# Mutating a helical minibinder against NusG

A loop phenylalanine marked one end of the site on NusG, a bacterial transcription termination and antitermination protein. The site also took in a proline-containing loop, strands bearing charged side chains, and a tryptophan.

Target sequence: MSNSSSVTGPQWYAVHTLSNQEQKAKRYLDKFIPVEEMEDYVFEILMPTETVTEVKSGKKKTITRKFYPGYVFVKMRLYDDDGNLLQKPWYFVREAQGVINFVGGDRPSPLKKAEIDRILQQVEDADGKEKPKIEYELGEMVKVNDGPFMNLVGKIEEIDPEKGKLKVSVSIFGRYTPVELEYWQVQRTEES

Starting binder: DELERMRQRAARFLRRGARRDGSKLYFRQGAQFLRILIDGFPESENLAEMQSLAEEFEREAAQ

Co-folded model of the target and the binder:
Amino acid sequence: MSNSSSVTGPQWYAVHTLSNQEQKAKRYLDKFIPVEEMEDYVFEILMPTETVTEVKSGKKKTITRKFYPGYVFVKMRLYDDDGNLLQKPWYFVREAQGVINFVGGDRPSPLKKAEIDRILQQVEDADGKEKPKIEYELGEMVKVNDGPFMNLVGKIEEIDPEKGKLKVSVSIFGRYTPVELEYWQVQRTEES
Amino acid sequence: DELERMRQRAARFLRRGARRDGSKLYFRQGAQFLRILIDGFPESENLAEMQSLAEEFEREAAQ
């Protein structure tokens, strides 16, 4: 018994959408939950955004920014008590307009509590609050979550808090190379 | 090879994803990524292609 599945009841899942189709996917799912009788399986659709006011060329502009472009998050029941995939809600989400697939494909894994808590925290912090200041430390291990170095893990070698930049030593094909990243392009690896 | 797949995927991602806010940053970082590959795999059959693409990305980042 090496399967230590903890998925019982509703969990949060990441769903990959076509670029710029996140809102359309959310609207489709919200509309058709009652039509397809999915109320007992699909409970919430979240598309995390913030509204940012910027001053450019002396004019204020209001911009809605997606925290996670190409993704929506769905609180739903996807597995039964025996760990078997519930086909009906799975197909309901996968067939939605603008949806590519679940993250994890045929066997989606639920978001960990820390992951969903971070997403919800980002939404709350953007609601009329100043930009979050994430303080990194030299030697801290981070994972790159944006840009061409995405999914690589590295150690912070230098920090420039005034410019919001990091120099991270990443391993690329067995060679450690310092790369310059911005704070928002990395995420802290969780301590266990 | 996984190296070649990684190179091609990164190049396609950068060209597709570099259209909006932050595109200058992505072109700079893409060029850096390609320069790392060039330095690490000087025997690659695709060396000239990688150099040409890195130069293109560097030009785009400078605009």

All structures and outcomes here were predicted by computer, and none was tested experimentally.

The binder had 63 residues, so higher numbers belong to the target, and lower ones to the binder unless stated. Its second helix made most of the starting interface, running from target Trp184 past Pro148 and Phe149 to that loop phenylalanine, Phe173. Each mutant was made from the baseline, the best design up to that point.

## Mutant 1

The Asp1Ser/Leu25Thr/Gly40Glu mutant, modelled in complex with NusG, seemed a stronger binder and became the baseline. On helix 2, Leu25 had rested against Glu182 and Trp184, whereas Thr25 hydrogen-bonded to Glu182. Gly40 had lacked a steady partner, but Glu40 lay against Phe173 and formed a salt bridge with Arg175. Ile36 also reached Phe173, while position 1 stayed out of contact. Either new polar interaction may have helped.

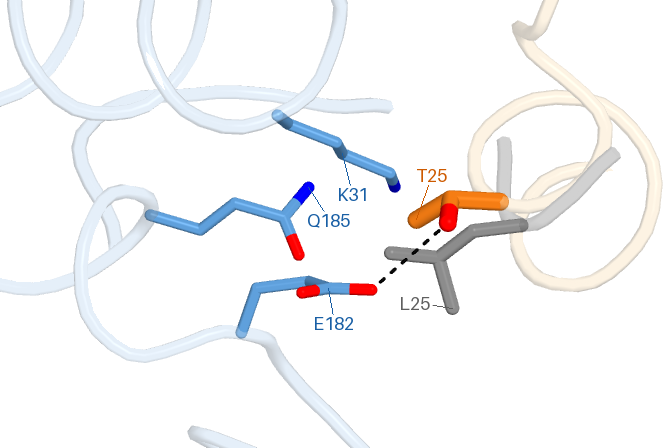
Leu25Thr near target Lys31, Glu182 and Gln185, with the old side chain gray, the new one orange and target residues blue. Only one of the repeated predictions is pictured each time, with dashes for its possible hydrogen bonds; the discussion ignores those that don't recur across predictions.

## Mutant 2

The thing to know about Arg9Met/Arg20Gln/Gly30Ile was that it left the predicted interaction about as strong. Met9, on helix 1, still touched Pro148 but lacked arginine's hydrogen bond to its backbone. Ile30 added packing there, loop residue Gln20 had no partner, and Met6 left Phe173 as the binder shifted. Gains and losses perhaps cancelled, and the baseline stood.

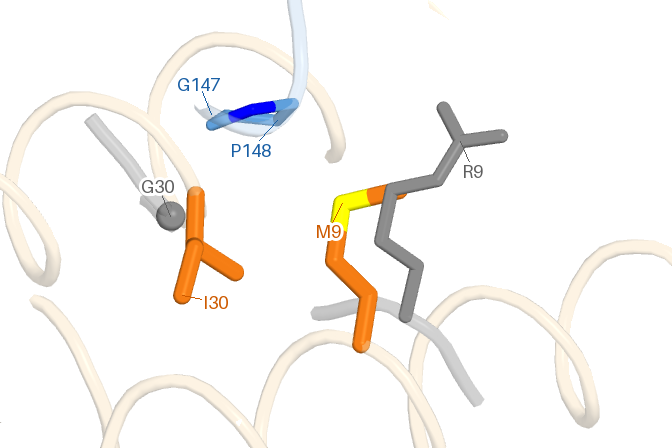
Arg9Met and Gly30Ile with target Gly147 and Pro148.

## Mutant 3

The binder with Phe13Leu/Gln29Val was a far weaker predicted hit than the baseline and could not be placed reliably. Phe13 had covered Gly147 and Pro148. Gln29, midway along helix 2, had hydrogen-bonded to Gln185 and the Glu180 backbone. Valine's side chain cannot make those bonds, a plausible cause, though Leu13 may have contributed.

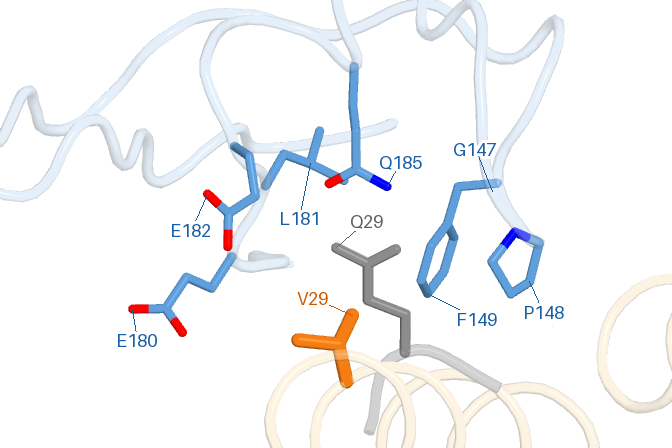
Gln29Val overlaid among target Pro148, Phe149, Glu180 and Gln185.

## Mutant 4

With Arg9Met/Ile36Val, the binder's computed affinity fell. Ile36, on helix 2, had nestled among Phe149, Ile172, Phe173 and Thr177, and the smaller valine kept only Ile172. Met9 again lost the backbone hydrogen bond, but it had been tolerated in mutant 2, so poorer filling of this largely hydrophobic patch seemed the likelier cause.

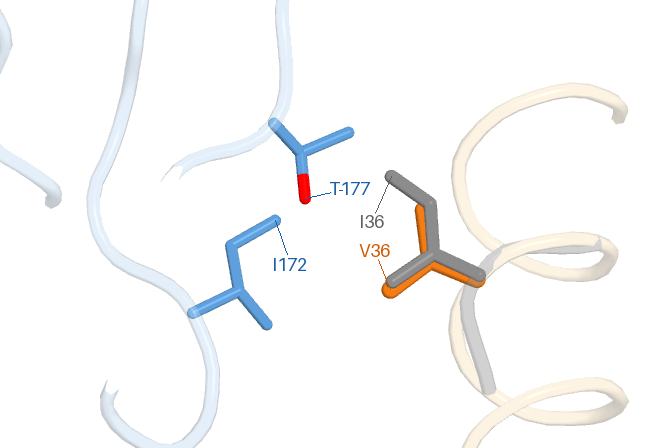
Ile36Val with target Ile172 and Thr177.

## Mutant 5

With Arg16Pro/Ile36Asp introduced, predicted affinity fell sharply, and no dependable complex emerged. Arg16 had formed a salt bridge with Asp146. Proline removed that charge and may have distorted helix 1, while aspartate at position 36 would have pushed a charge into the hydrophobic patch.

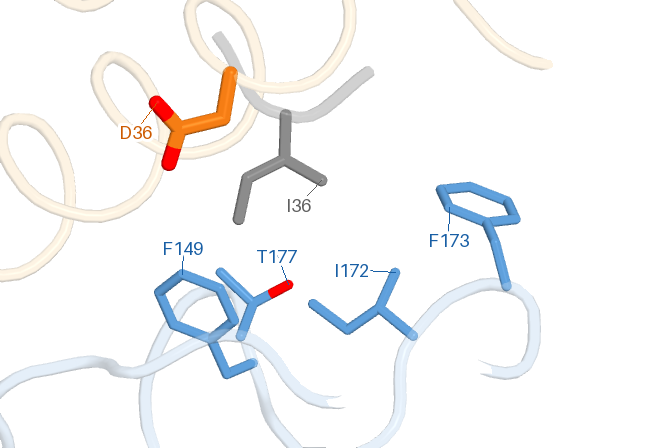
Ile36Asp overlaid among target Phe149, Ile172, Phe173 and Thr177.

## Mutant 6

The Asp21Glu/Phe33Tyr/Ile36Arg mutant was expected to lose much of its affinity, and its placement was uncertain. Loop residue Asp21 had only grazed target Tyr28, whereas Phe33 had leaned on Pro148 and Phe149. A new hydroxyl at 33 and a long, charged side chain at 36 probably suited that nonpolar surface poorly.

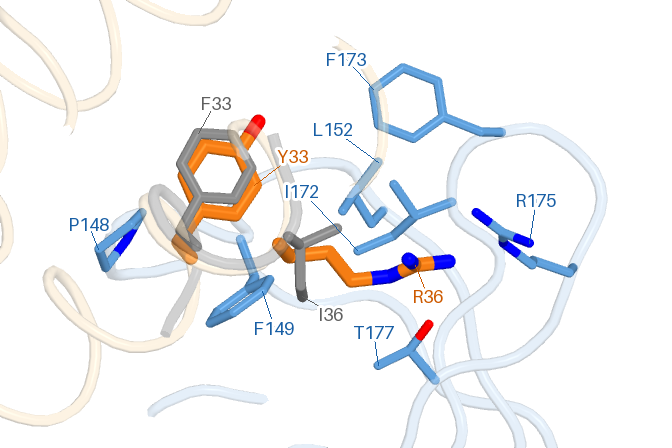
Ile36Arg and Phe33Tyr overlaid near target Pro148, Phe149, Ile172 and Phe173.

## Mutant 7

Modelled with the target, the Arg16His/Glu40Asp mutant appeared to bind more weakly. His16 gave up the salt bridge to Asp146, while the shorter Asp40 kept both Phe173 and Arg175. The binder moved, and Arg9 lost its hydrogen bond to Pro148. These contacts did not settle which mutation was responsible.

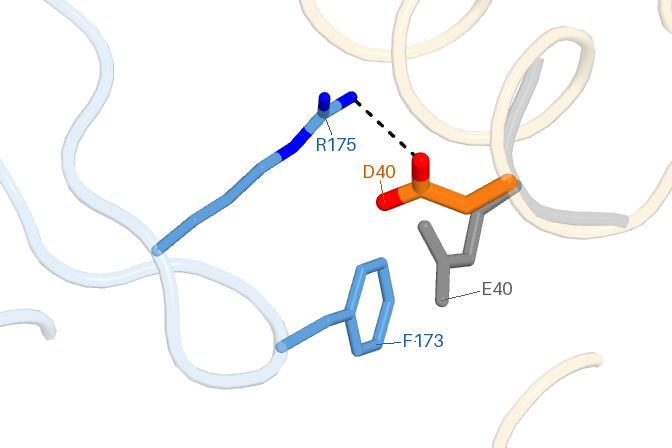
Glu40Asp with target Phe173 and Arg175.

## Mutant 8

The main point about Asp21Val/Tyr26Phe/Ile36Val was that it weakened the modelled interaction. Tyr26, on helix 2, had hydrogen-bonded to Asp146 and lain against Gly147 and Trp184. Without the hydroxyl, Phe26 met only Pro148. Val36 again held just Ile172, and Val21 had no partner. New packing by Leu3 and Leu14 apparently could not offset these losses and the departure of Arg9 and Phe33 from Pro148.

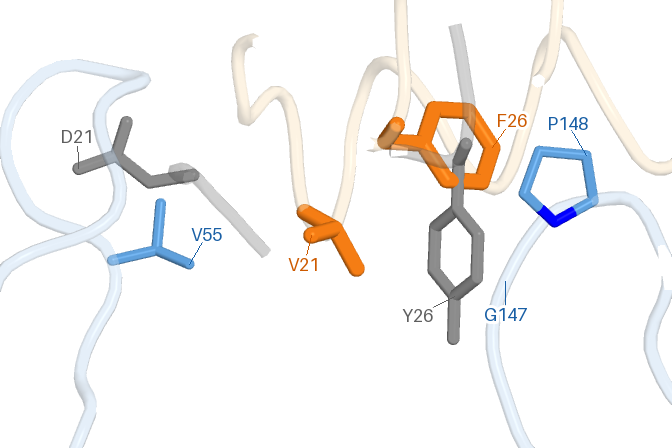
Tyr26Phe and Asp21Val with target Val55, Gly147 and Pro148.

## Mutant 9

The binder carrying Arg20Lys/Tyr26Phe/Gln29Met was predicted to be a much weaker hit, with no trustworthy bound arrangement. Lys20 conserved a peripheral charge. The other mutations removed the groups that had hydrogen-bonded to Asp146, Glu180 and Gln185, suggesting that similar bulk could not replace polar anchors.

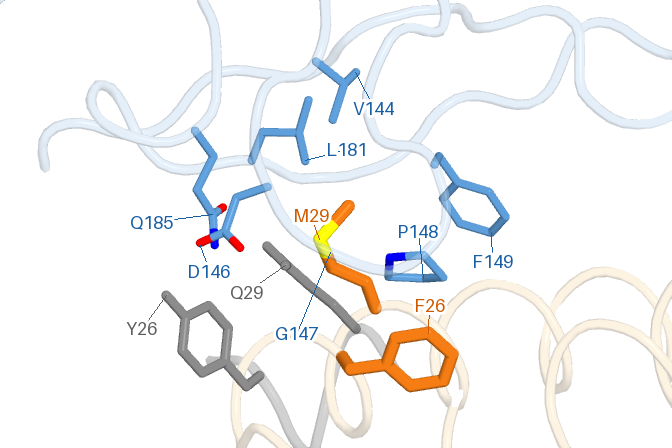
Gln29Met and Tyr26Phe with target Asp146, Pro148, Phe149 and Gln185.

## Mutant 10

With Phe13Ser/Arg16Leu, predicted affinity stayed about where it was, and the baseline was retained. Ser13 kept Pro148 but not Gly147, Leu16 lost the Asp146 salt bridge, and Arg9 lost its hydrogen bond. Binder Arg28 gained packing against Glu180. These helix 1 contacts thus seemed dispensable, or at least replaceable.

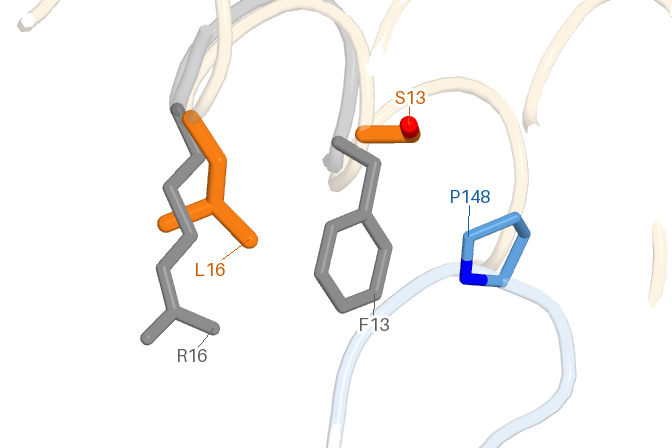
Phe13Ser and Arg16Leu with target Pro148.

## Mutant 11

Once Thr25Glu/Tyr26Leu was introduced, computed affinity dropped. Glu25 exchanged threonine's hydrogen bond to Glu182 for a salt bridge with Lys165, but sat near the like-charged Glu180. Leu26 lost the Asp146 bond and merely brushed its neighbours, and Ile36 slipped off Thr177. Both repulsion and the missing tyrosine could have mattered.

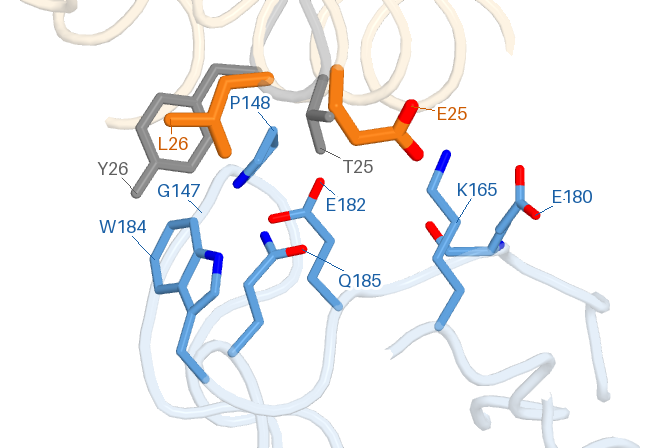
Tyr26Leu and Thr25Glu with target Lys165, Glu180, Glu182 and Trp184.

## Mutant 12

The Phe13Ile/Tyr26Gln/Gln32Met mutant was predicted to lose affinity. Neither Ile13 nor Gln26 kept a steady hold where the aromatic rings had been. Met32, on helix 2, preserved packing with Phe149 and Val179 but not glutamine's hydrogen bond to the Pro178 backbone. Polarity alone seemed insufficient at position 26, although its effect was not isolated.

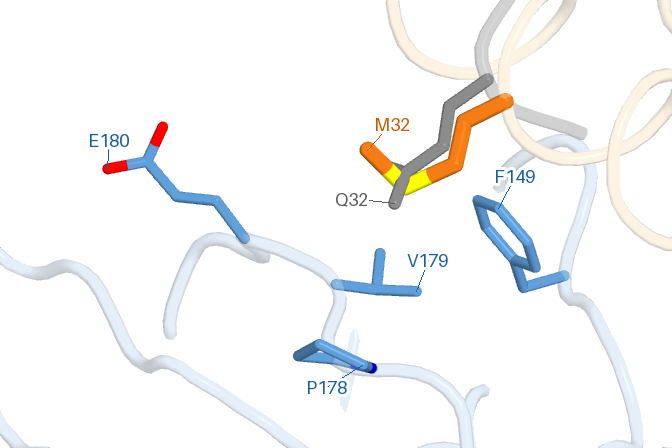
Gln32Met with target Phe149, Pro178, Val179 and Glu180.

## Mutant 13

The Arg16Thr/Arg20Leu mutant, in the modelled complex, seemed no different as a binder and was not kept. Thr16 only skimmed Val103 and Gly104, and Leu20 made no lasting contact. Packing of Arg9 against Pro148 and Gln32 against Val179 also lapsed. The Asp146 salt bridge again looked optional, so its loss alone probably did not explain mutant 7.

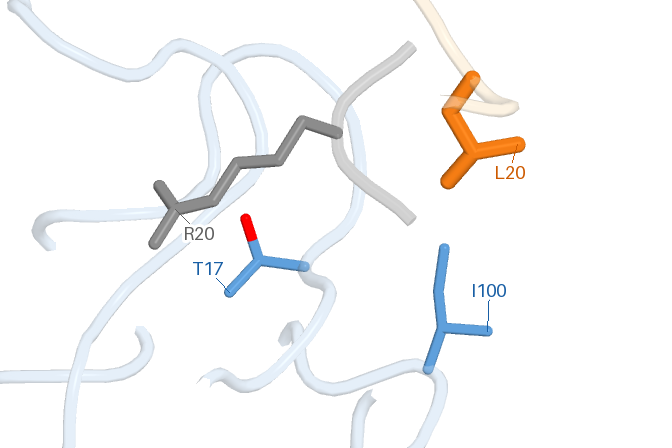
Arg20Leu with target Thr17 and Ile100.

## Mutant 14

The thing to note about Arg9Met/Asp21Trp was that it left predicted binding essentially unchanged, so the baseline remained. Trp21 reached from the loop onto Gly147 and Pro148, while Met9 left Pro148 and scarcely met Leu152. Phe13 lost Gly147, and Thr25 lost its bond to Glu182. The added ring may simply have traded one set of contacts for another.

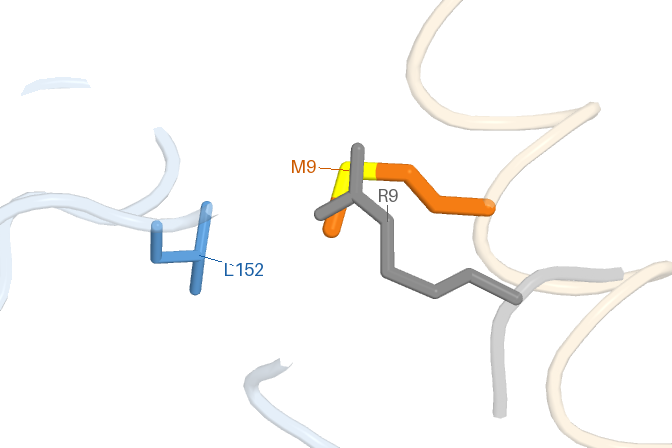
Arg9Met with target Leu152.

## Mutant 15

The binder with Arg28Asn/Phe41Asn was computed to be a weaker hit than the baseline. Binder Arg28, though close to the positive Lys165, had paired with Glu180, and asparagine made no steady contact. In the loop after helix 2, Asn41 hardly reached Phe173, where Phe41 had packed. Ile36 lost that ring too, and Leu14 replaced Arg9 at Pro148. The lost salt bridge or the reduced cover of Phe173 could explain the decline.

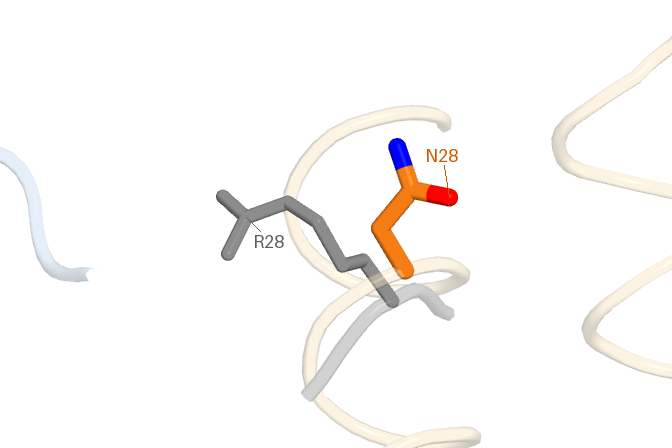
Close-up of Arg28Asn on the binder.

## Mutant 16

With Gln29Lys/Gln32Asn/Phe41Ile, expected affinity fell steeply, and no reliable binding position was found. The glutamines had hydrogen-bonded to the target backbone at Glu180 and Pro178. Lysine's side chain cannot accept a hydrogen bond, and asparagine may have been too short. Ile41 also removed a ring that had met Phe173, leaving the cause unresolved.

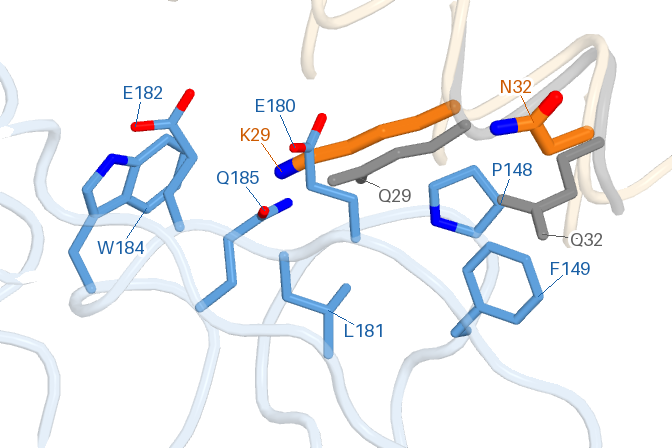
Gln29Lys and Gln32Asn overlaid near target Phe149, Glu180 and Gln185.

## Mutant 17

With Arg20Pro/Glu49Arg introduced, predicted affinity rose greatly, and both mutations were carried forward. Arg20 had only grazed target Tyr28, and neither Pro20 nor position 49 on helix 3, before or after, made steady target contact. The binder shifted, and Arg9 left Pro148. The contacts did not explain the gain. Proline might have stiffened the loop, or the charge reversal might have favored the fold.

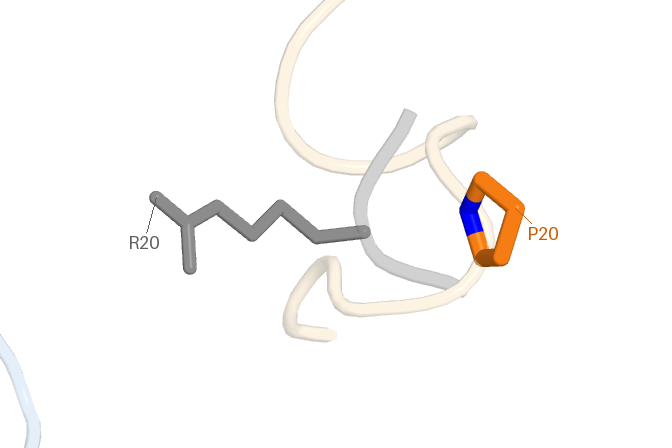
Close-up of Arg20Pro on the binder.

## The final design and what NusG favored

The best design was mutant 17, which carried Asp1Ser/Arg20Pro/Leu25Thr/Gly40Glu/Glu49Arg and was predicted to bind far better than the start.

Final sequence: SELERMRQRAARFLRRGARPDGSKTYFRQGAQFLRILIDEFPESENLARMQSLAEEFEREAAQ

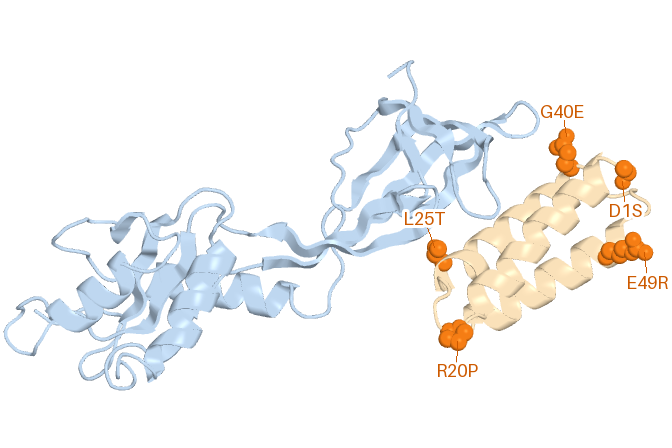
The final complex, with the target pale blue, the binder pale orange and side chains that differ from the start as orange spheres.

The predictions favored an interface carried by helix 2, although every mutant combined changes, so individual roles remained inferences. Its polar anchors were Tyr26, with its hydroxyl on Asp146 and its ring against Trp184, and Gln29 and Gln32, whose amides reached the backbone of the target strand. Its hydrophobic side chains, Phe33, Ile36 and Leu37, joined Phe41 in covering the patch formed by Phe149, Ile172 and Phe173.

Around these, the favored design had a small polar residue at 25 beside Glu182, Arg28 opposite Glu180, and Glu40 opposite Arg175. Away from the interface, Pro20 and Arg49 were favored as a pair. Positions 9, 13 and 16 on helix 1 tolerated some substitutions.

The predictions disfavored mutants that shrank or charged position 36, replaced Tyr26 or either anchoring glutamine, or removed Arg28 and Phe41 together. Above all, they favored a helix with well-placed hydrogen-bonding groups at 26, 29 and 32, followed by enough nonpolar bulk to fill the surface beside Phe173.